# Designing a minibinder against the Ricinus communis agglutinin lectin domain

The target is the ricin B-type lectin domain of Ricinus communis agglutinin.

Target sequence: TQPFVTTIVGLYGMCLQANSGKVWLEDCTSEKAEQQWALYADGSIRPQQNRDNCLTTDANIKGTVVKILSCGPASSGQRWMFKNDGTILNLYNGLVLDVRRSDPSLKQIIVHPFHGNLNQIWLPL

Starting binder: MSVYFEKIKSLSELKGKKGNVAVIVDKEGKEKLLIQYRKGKKVVLASAPLNEENIEEAAKFLGLSVEEFKKHGKKNKKNVDLEEIVEKIKKYFQ

Structure prediction before any mutation:
Amino acid sequence: TQPFVTTIVGLYGMCLQANSGKVWLEDCTSEKAEQQWALYADGSIRPQQNRDNCLTTDANIKGTVVKILSCGPASSGQRWMFKNDGTILNLYNGLVLDVRRSDPSLKQIIVHPFHGNLNQIWLPL
Amino acid sequence: MSVYFEKIKSLSELKGKKGNVAVIVDKEGKEKLLIQYRKGKKVVLASAPLNEENIEEAAKFLGLSVEEFKKHGKKNKKNVDLEEIVEKIKKYFQ
């Protein structure tokens, strides 16, 4: 029942980071708390710093910017699956985690239909 | 779903593949590149020594200059037990 606490490495080897309800890719820094995530068996991905909050897509539309919101029921867009193709699939809407336009400087992580390019490939480490 | 681990000497063996690269420090204190890539329907995790040749190849693998890679690919994690990581990833990946 204990979550798997990990970093999540994405495009260009950068790390998924959360702060103030926002999530983006940032240069990795060892032991940086904002880059640690708790992966729960229920499929939720939660900032290690606040395990009552969940990675969320709150709309069922491609291009929706993901954010951190209070964890709720399974229909809340807060359940994800790490796939063998390297993607992170949202179980509510069937879209995958995606770095918008492959441009980390936009600081936008979205959900998008699968295409398998580098901006949709993730490594929990 | 199968996750496979291998050691490689050079990332040039991965030319044409798509995936991800992280910089780690293993439990013996050695710096390594950890590469994730797809081989058919399988996910492969490969490790390689962190040296200048492999840094150049890692940057190429990610579509970056060496300078960009060194900026972005800073050490992700220390005291990494690669066997433990592989086993945990096997449990999570479908």

All structures and binding outcomes here come from computation, not measurement.

## Around the target's F4 and Y12

Round 1 tries K71E and Y92K. Binder K71 only grazes target D27, while Y92 rests against target F4 and L39 and hydrogen-bonds to the L39 backbone. The binder bearing these swaps is predicted to stick worse than the starting design, which remains the running best. E71 finds no stable partner, K92 moves to target F82, and the pose shifts. Taking a ring off a hydrophobic patch is a likely cost, though a negative charge near D27 could also hurt.

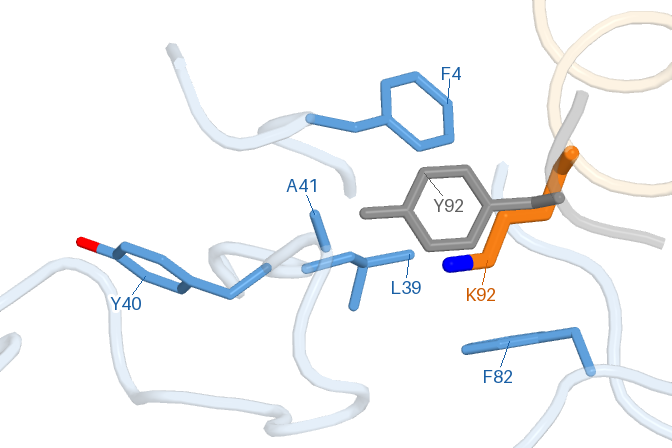
Y92K near target F4, L39 and F82, with the old side chain gray, the new one orange and target residues blue. Here and below, any dashes link polar atoms that lie close in one sampled model; some don't hold up in repeat predictions, and the text doesn't count them.

Round 2 pairs I24A with K88E. Binder I24 touches the target's last residue, L125, and K88 lies against target F4. For predicted binding, the pair is detrimental and is dropped. E88 still reaches F4, but A24 loses L125, so reduced hydrophobic contact may be responsible, alone or with the charge reversal.

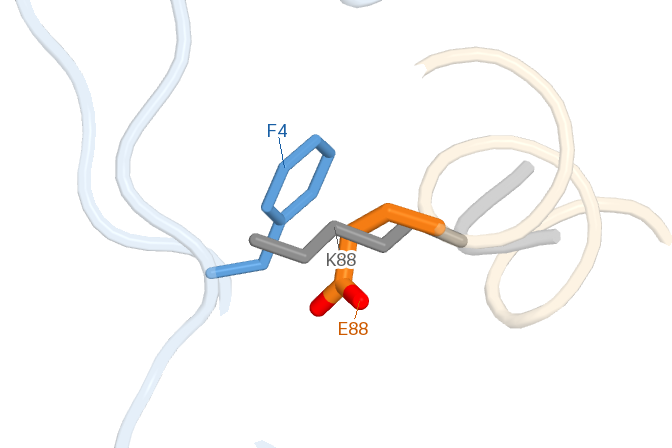
K88E beside target F4.

Round 3 makes K18S and H72L. Binder K18 hydrogen-bonds to target N117 and touches L118; H72 touches target M14 and hydrogen-bonds to D27. In modelled binding, this is an improvement, and it becomes the running best. The pose shifts, S18 bonds to the target's G116 backbone, and L72 settles against target Y12. Leucine plausibly suits that aromatic ring, although the two swaps aren't tested separately.

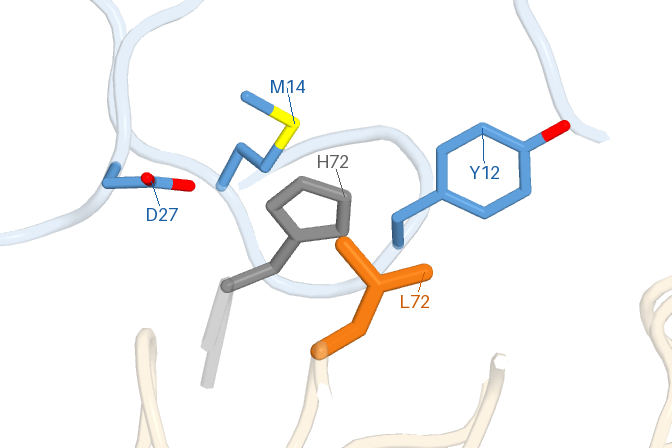
H72L with target Y12, M14 and D27.

## The target's D27 and L118 loops

Round 4 tries L64M and N76F. Binder L64 touches target Y12. In the running best, N76 nestles against target G13, M14 and D27, hydrogen-bonding to D27 and the C28 backbone. Predicted affinity goes sharply down, and neither swap is kept. No reliable bound arrangement emerges, so there are no new contacts to inspect. One plausible cause is that a phenylalanine side chain cannot replace the amide's hydrogen bonds.

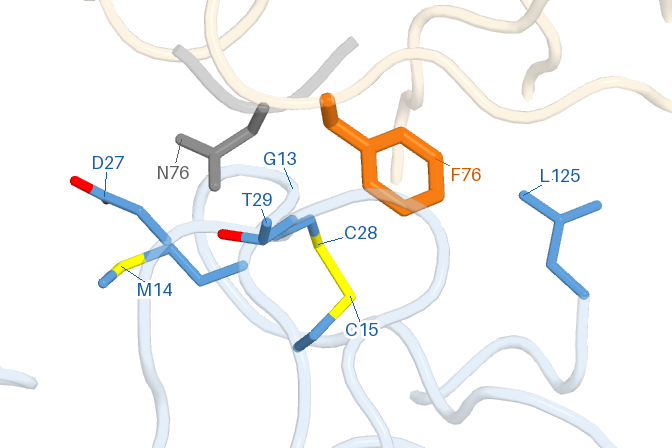
N76F near target G13, M14, D27 and C28.

Round 5 combines F61M and E68D. Binder F61 leans on target L118, while E68 has no lasting partner. This binder is expected to stick about as well as the running best, which stays in place. M61 only brushes L118 and D68 remains unengaged, suggesting that full contact from the ring is dispensable.

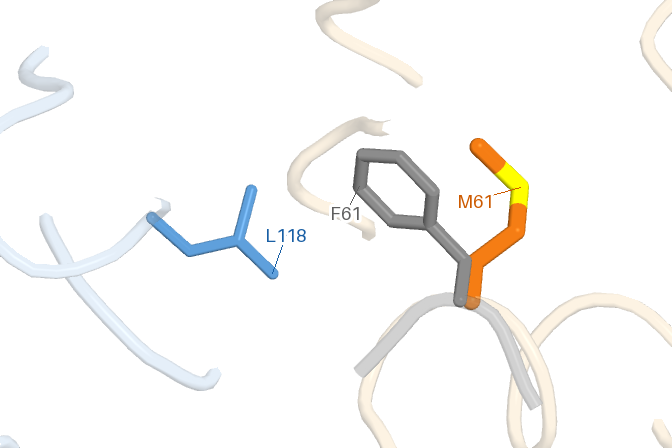
F61M beside target L118.

Round 6 pairs L64M with N76L, again changing the binder's contact with target Y12 and its hydrogen bonds to D27 and C28. The pair is computed to be strongly detrimental and is discarded. The binder cannot be placed with confidence. Leucine is close to asparagine in size, which hints that polarity matters here, but L64M is shared with round 4 and could also be responsible.

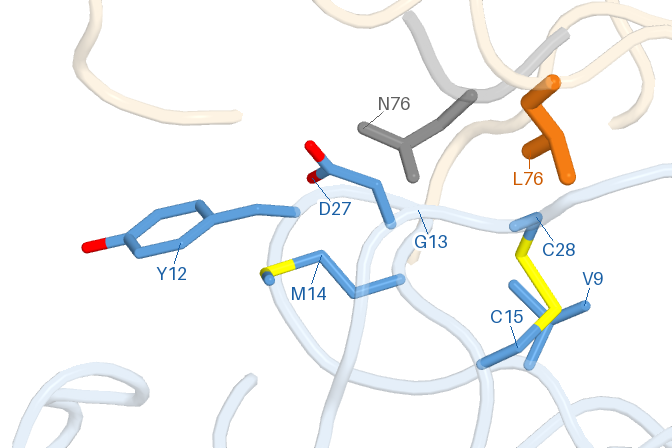
N76L near target G13, M14, D27 and C28.

Round 7 makes M1N and F61N, replacing binder residues that touch target N84 and L118, respectively. In predicted binding, this is a large step backward, so the running best stands. Neither asparagine holds a contact, and the binder shifts. Since methionine is tolerated at 61 in round 5, that position may need some hydrophobic character, though losing M1 could matter too.

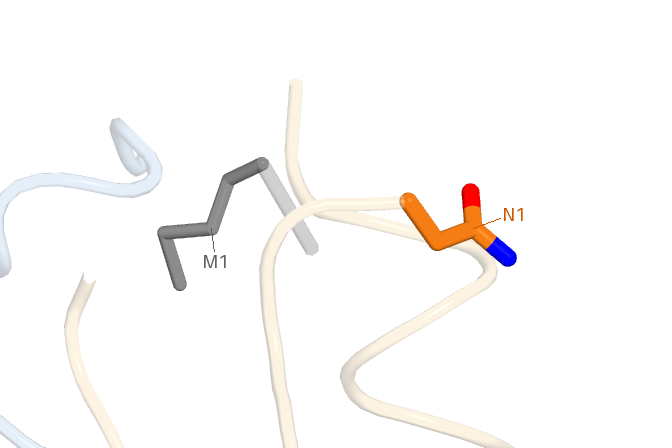
M1N, with the old binder laid onto the new pose and no target residue close enough to draw.

## The binder's helices and the target's N84 loop

Round 8 tries V43N and Y92V. Binder V43 touches target N84, and Y92 covers target F4 and L39. Predicted affinity is essentially flat, and the swaps aren't carried forward. N43 contacts target N84 through G86 and forms a backbone hydrogen bond with N84. V92 keeps both partners and adds target F82 and P124. A smaller hydrophobic side chain seems workable at 92, unless N43 is masking a loss.

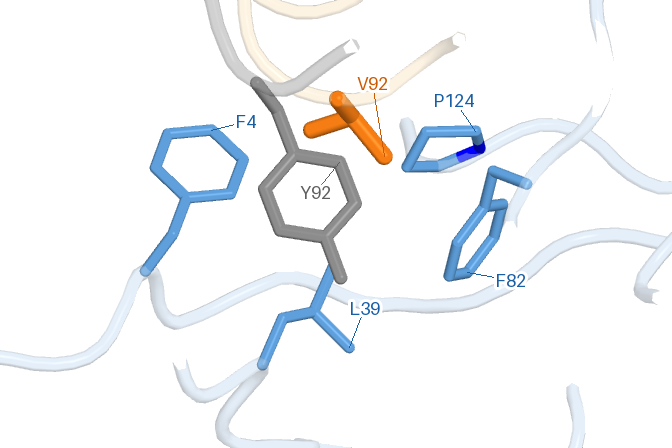
Y92V with target F4, L39, F82 and P124, the old binder laid onto the new pose.

Round 9 introduces I89W and Y92W on the binder's third helix. I89 skims target L123 and P124, while Y92 sits against F4 and L39. The resulting binder is predicted to stick worse than the running best and is set aside. W89 engages L123 and P124 and bonds to the P124 backbone; W92 extends to target Y40 and A41. These added contacts don't explain the loss, but fitting two bulky rings may disturb others: binder N20, for example, loses its bond to target G10.

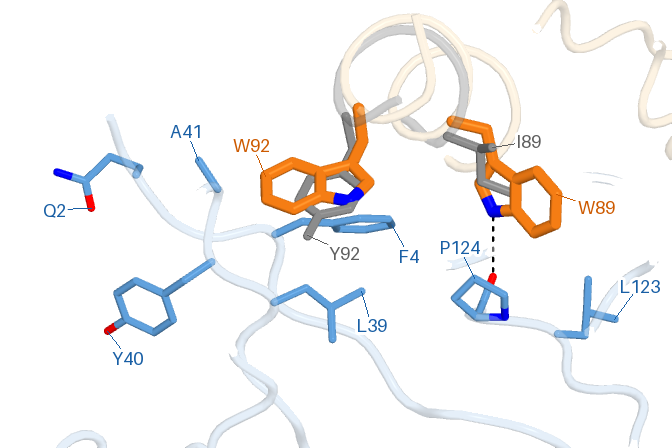
I89W and Y92W among target F4, L39, Y40, L123 and P124.

Round 10 combines R38H and N76M. Binder R38 lies against target D85, and N76 supplies the hydrogen bonds to D27 and C28. For modelled binding, the combination is severely detrimental and is not kept. It gives no trustworthy complex. This happens without L64M, strengthening the suspicion that 76 needs its amide, although R38H complicates the reading.

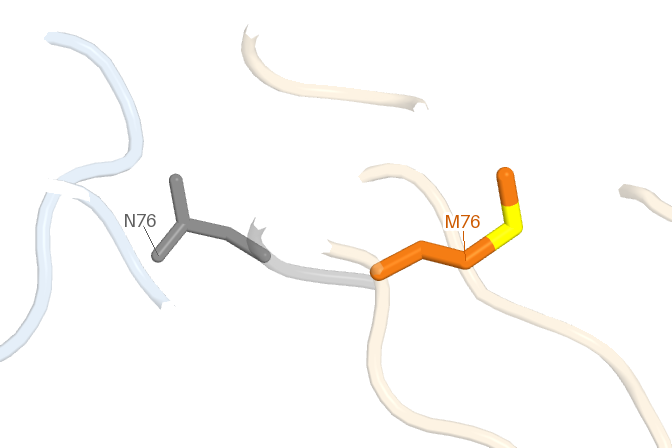
N76M, with the old binder laid onto the new pose and no target residue within drawing range.

Round 11 makes K75N and K88M. These binder lysines touch target D27 and F4, respectively. In computed binding, this falls far behind the running best, so both lysines stay. The binder's placement is too uncertain to interpret. Removing a positive charge near acidic D27 is one possible cost.

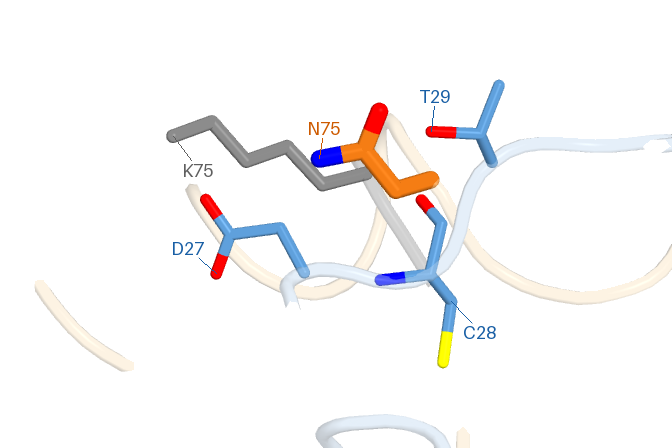
K75N near target D27, C28 and T29, the old binder laid onto the new pose.

## The target's C-terminal stretch and its neighbors

Round 12 tries V80W and I85L, at two binder positions that both touch target L125. Predicted affinity drops steeply, and the pair is rejected. No dependable pose is found. Tryptophan might crowd the target's terminus, or leucine's different branching might fit poorly.

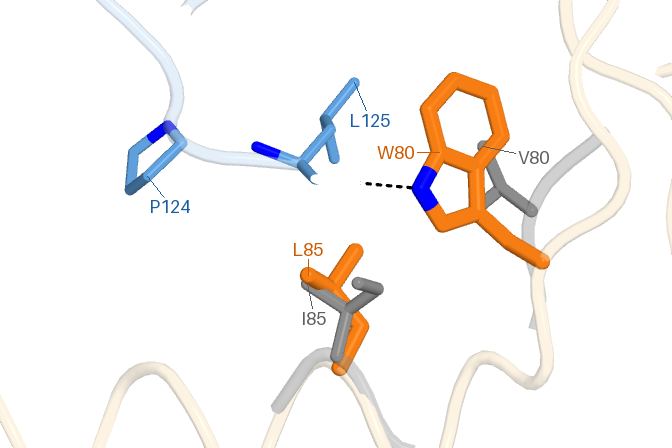
V80W and I85L near target P124 and L125.

Round 13 pairs M1I with Y92W. Binder M1 touches target N84, and Y92 touches F4 and L39. This binder is expected to stick far worse than the running best, which is retained. I1 keeps N84 and W92 adds target Y40 and F82, but binder N20 and Q36 lose hydrogen bonds to the target backbone. Both designs containing W92 have lost ground, suggesting that its bulk is paid for elsewhere in the interface.

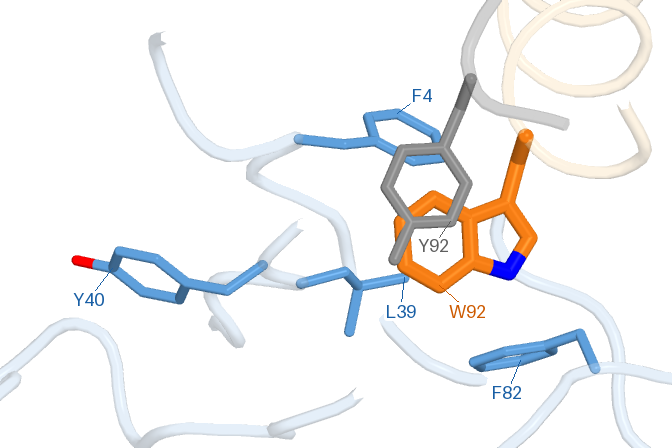
Y92W with target F4, L39, Y40 and F82.

Round 14 makes Q36F and L72I. Q36, on the binder's third strand, hydrogen-bonds to the target's W122 backbone and touches L123; L72 rests on target Y12. The pair is predicted to be beneficial and joins the running best. I72 keeps Y12, while F36 spreads across target V9, G10, I121, W122 and L123. Covering this largely hydrophobic surface probably outweighs the lost hydrogen bond, though L72I may contribute.

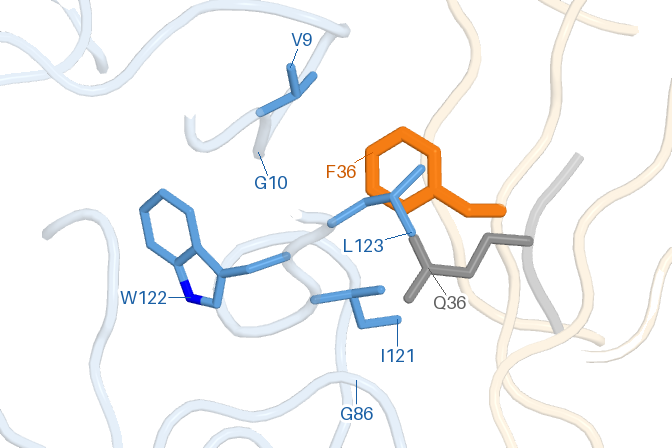
Q36F among target V9, G10, I121, W122 and L123.

Round 15 tries E57D and I85L. Binder E57 has no persistent target contact, and I85 touches target L125. In predicted binding, this is a major step backward, and both swaps are dropped. D57 stays unengaged and L85 still touches L125, so the local contacts don't explain it. I85L is shared with round 12, making leucine the likelier suspect.

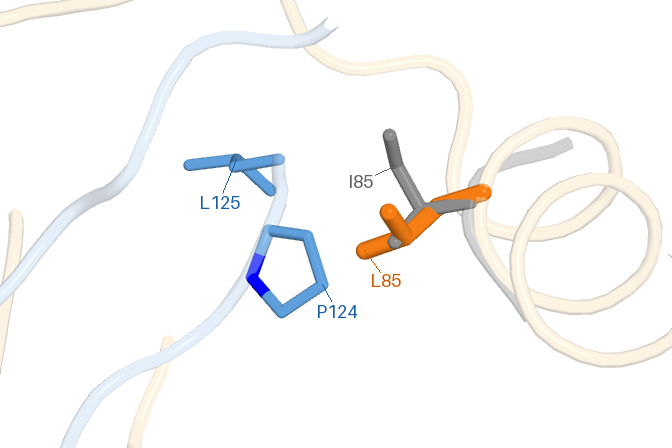
I85L beside target P124 and L125.

Round 16 combines S18K and Y92F. Binder S18 now only grazes the target loop around N117; Y92 touches F4 and L39 and bonds to the L39 backbone. Computed affinity stays about level, leaving the running best unchanged. K18 also makes only glancing contact, while F92 keeps both partners and adds target Y40. The tyrosine hydroxyl looks dispensable, and the tolerated return of lysine hints that H72L mattered more in round 3.

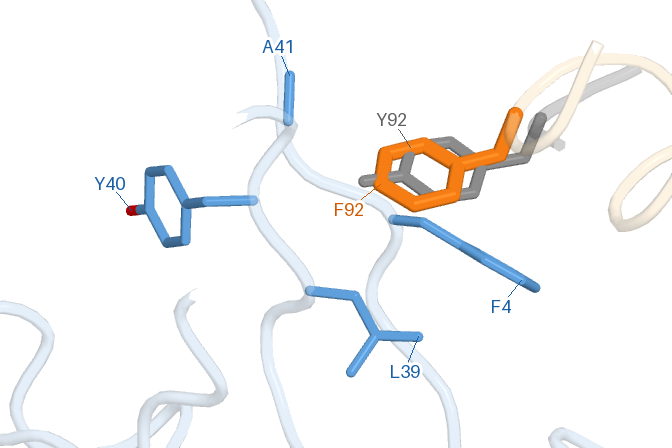
Y92F with target F4, L39, Y40 and A41.

Round 17 makes V43L and I85K. Binder V43 shares a backbone hydrogen bond with target N84 and touches G86; I85 lies against target L125. The binder bearing both is predicted to stick slightly better and becomes the running best. L43 preserves valine's contacts, while K85 still touches L125 and adds a hydrogen bond to its backbone. Lysine may suit this spot by offering a hydrocarbon stem with a polar tip, but either swap could supply the small gain.

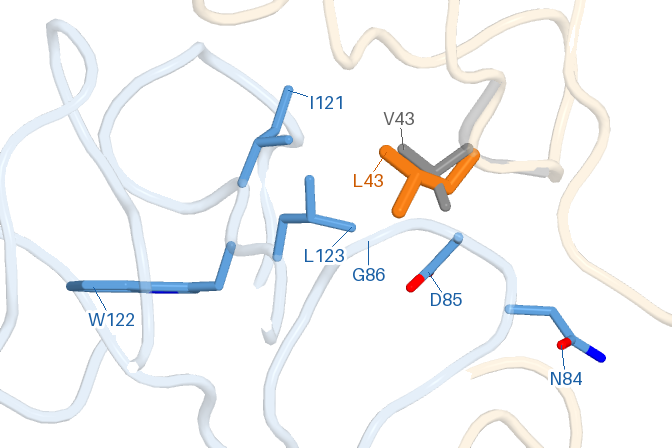
V43L near target N84, D85 and G86.

Round 18 tries K42H and K85Y. Binder K42 brushes target N84 and D85, while K85 both touches and hydrogen-bonds to L125. For modelled binding, the pair is detrimental and is not adopted. H42 remains peripheral. Y85 contacts target L123 through L125 but bonds to the P124 backbone instead, suggesting that broader contact may not replace lysine's hold on the terminal residue.

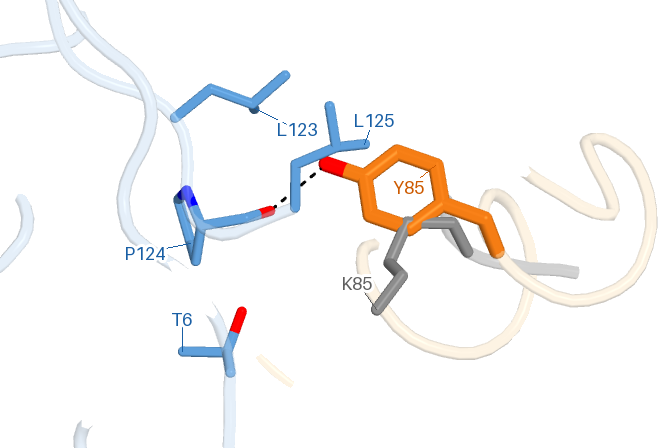
K85Y with target T6, L123, P124 and L125.

## The whole interface

The overall best is the round 17 design, carrying K18S, Q36F, V43L, H72I and I85K. It is predicted to bind far better than the start, with a confidently modelled interface.

Final binder: MSVYFEKIKSLSELKGKSGNVAVIVDKEGKEKLLIFYRKGKKLVLASAPLNEENIEEAAKFLGLSVEEFKKIGKKNKKNVDLEEKVEKIKKYFQ

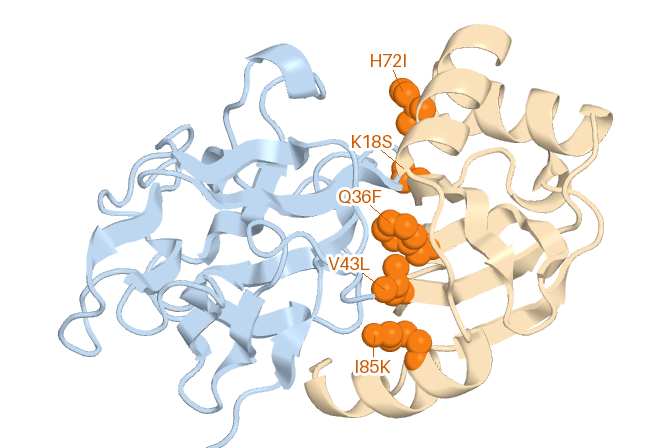
The final complex, with the target pale blue, the binder pale orange and side chains that differ from the start as orange spheres.

The predictions favor hydrophobic coverage supported by hydrogen bonds, many to the target's backbone. On the binder, that means phenylalanine at 36 over target V9, G10 and I121 through L123, and aliphatic side chains at 62, 64 and 72 around target Y12. Position 92, facing target F4, appears to accept tyrosine, phenylalanine or valine.

For polar contacts, the predictions favor keeping binder N76 against target D27 and C28, with K75 alongside, and lean toward lysine at 85 against target L125. The best model also has binder N20 and R38 bonding to the target backbone. Position 43 bonds to target N84 through its own backbone, which may explain its tolerance of different side chains.

The predictions disfavor designs with hydrophobic replacements at binder position 76, tryptophan or lysine at 92, and leucine or tyrosine at 85. Because every swap comes paired with another, the warnings that recur (hydrophobic 76, W92 and L85) deserve the most weight.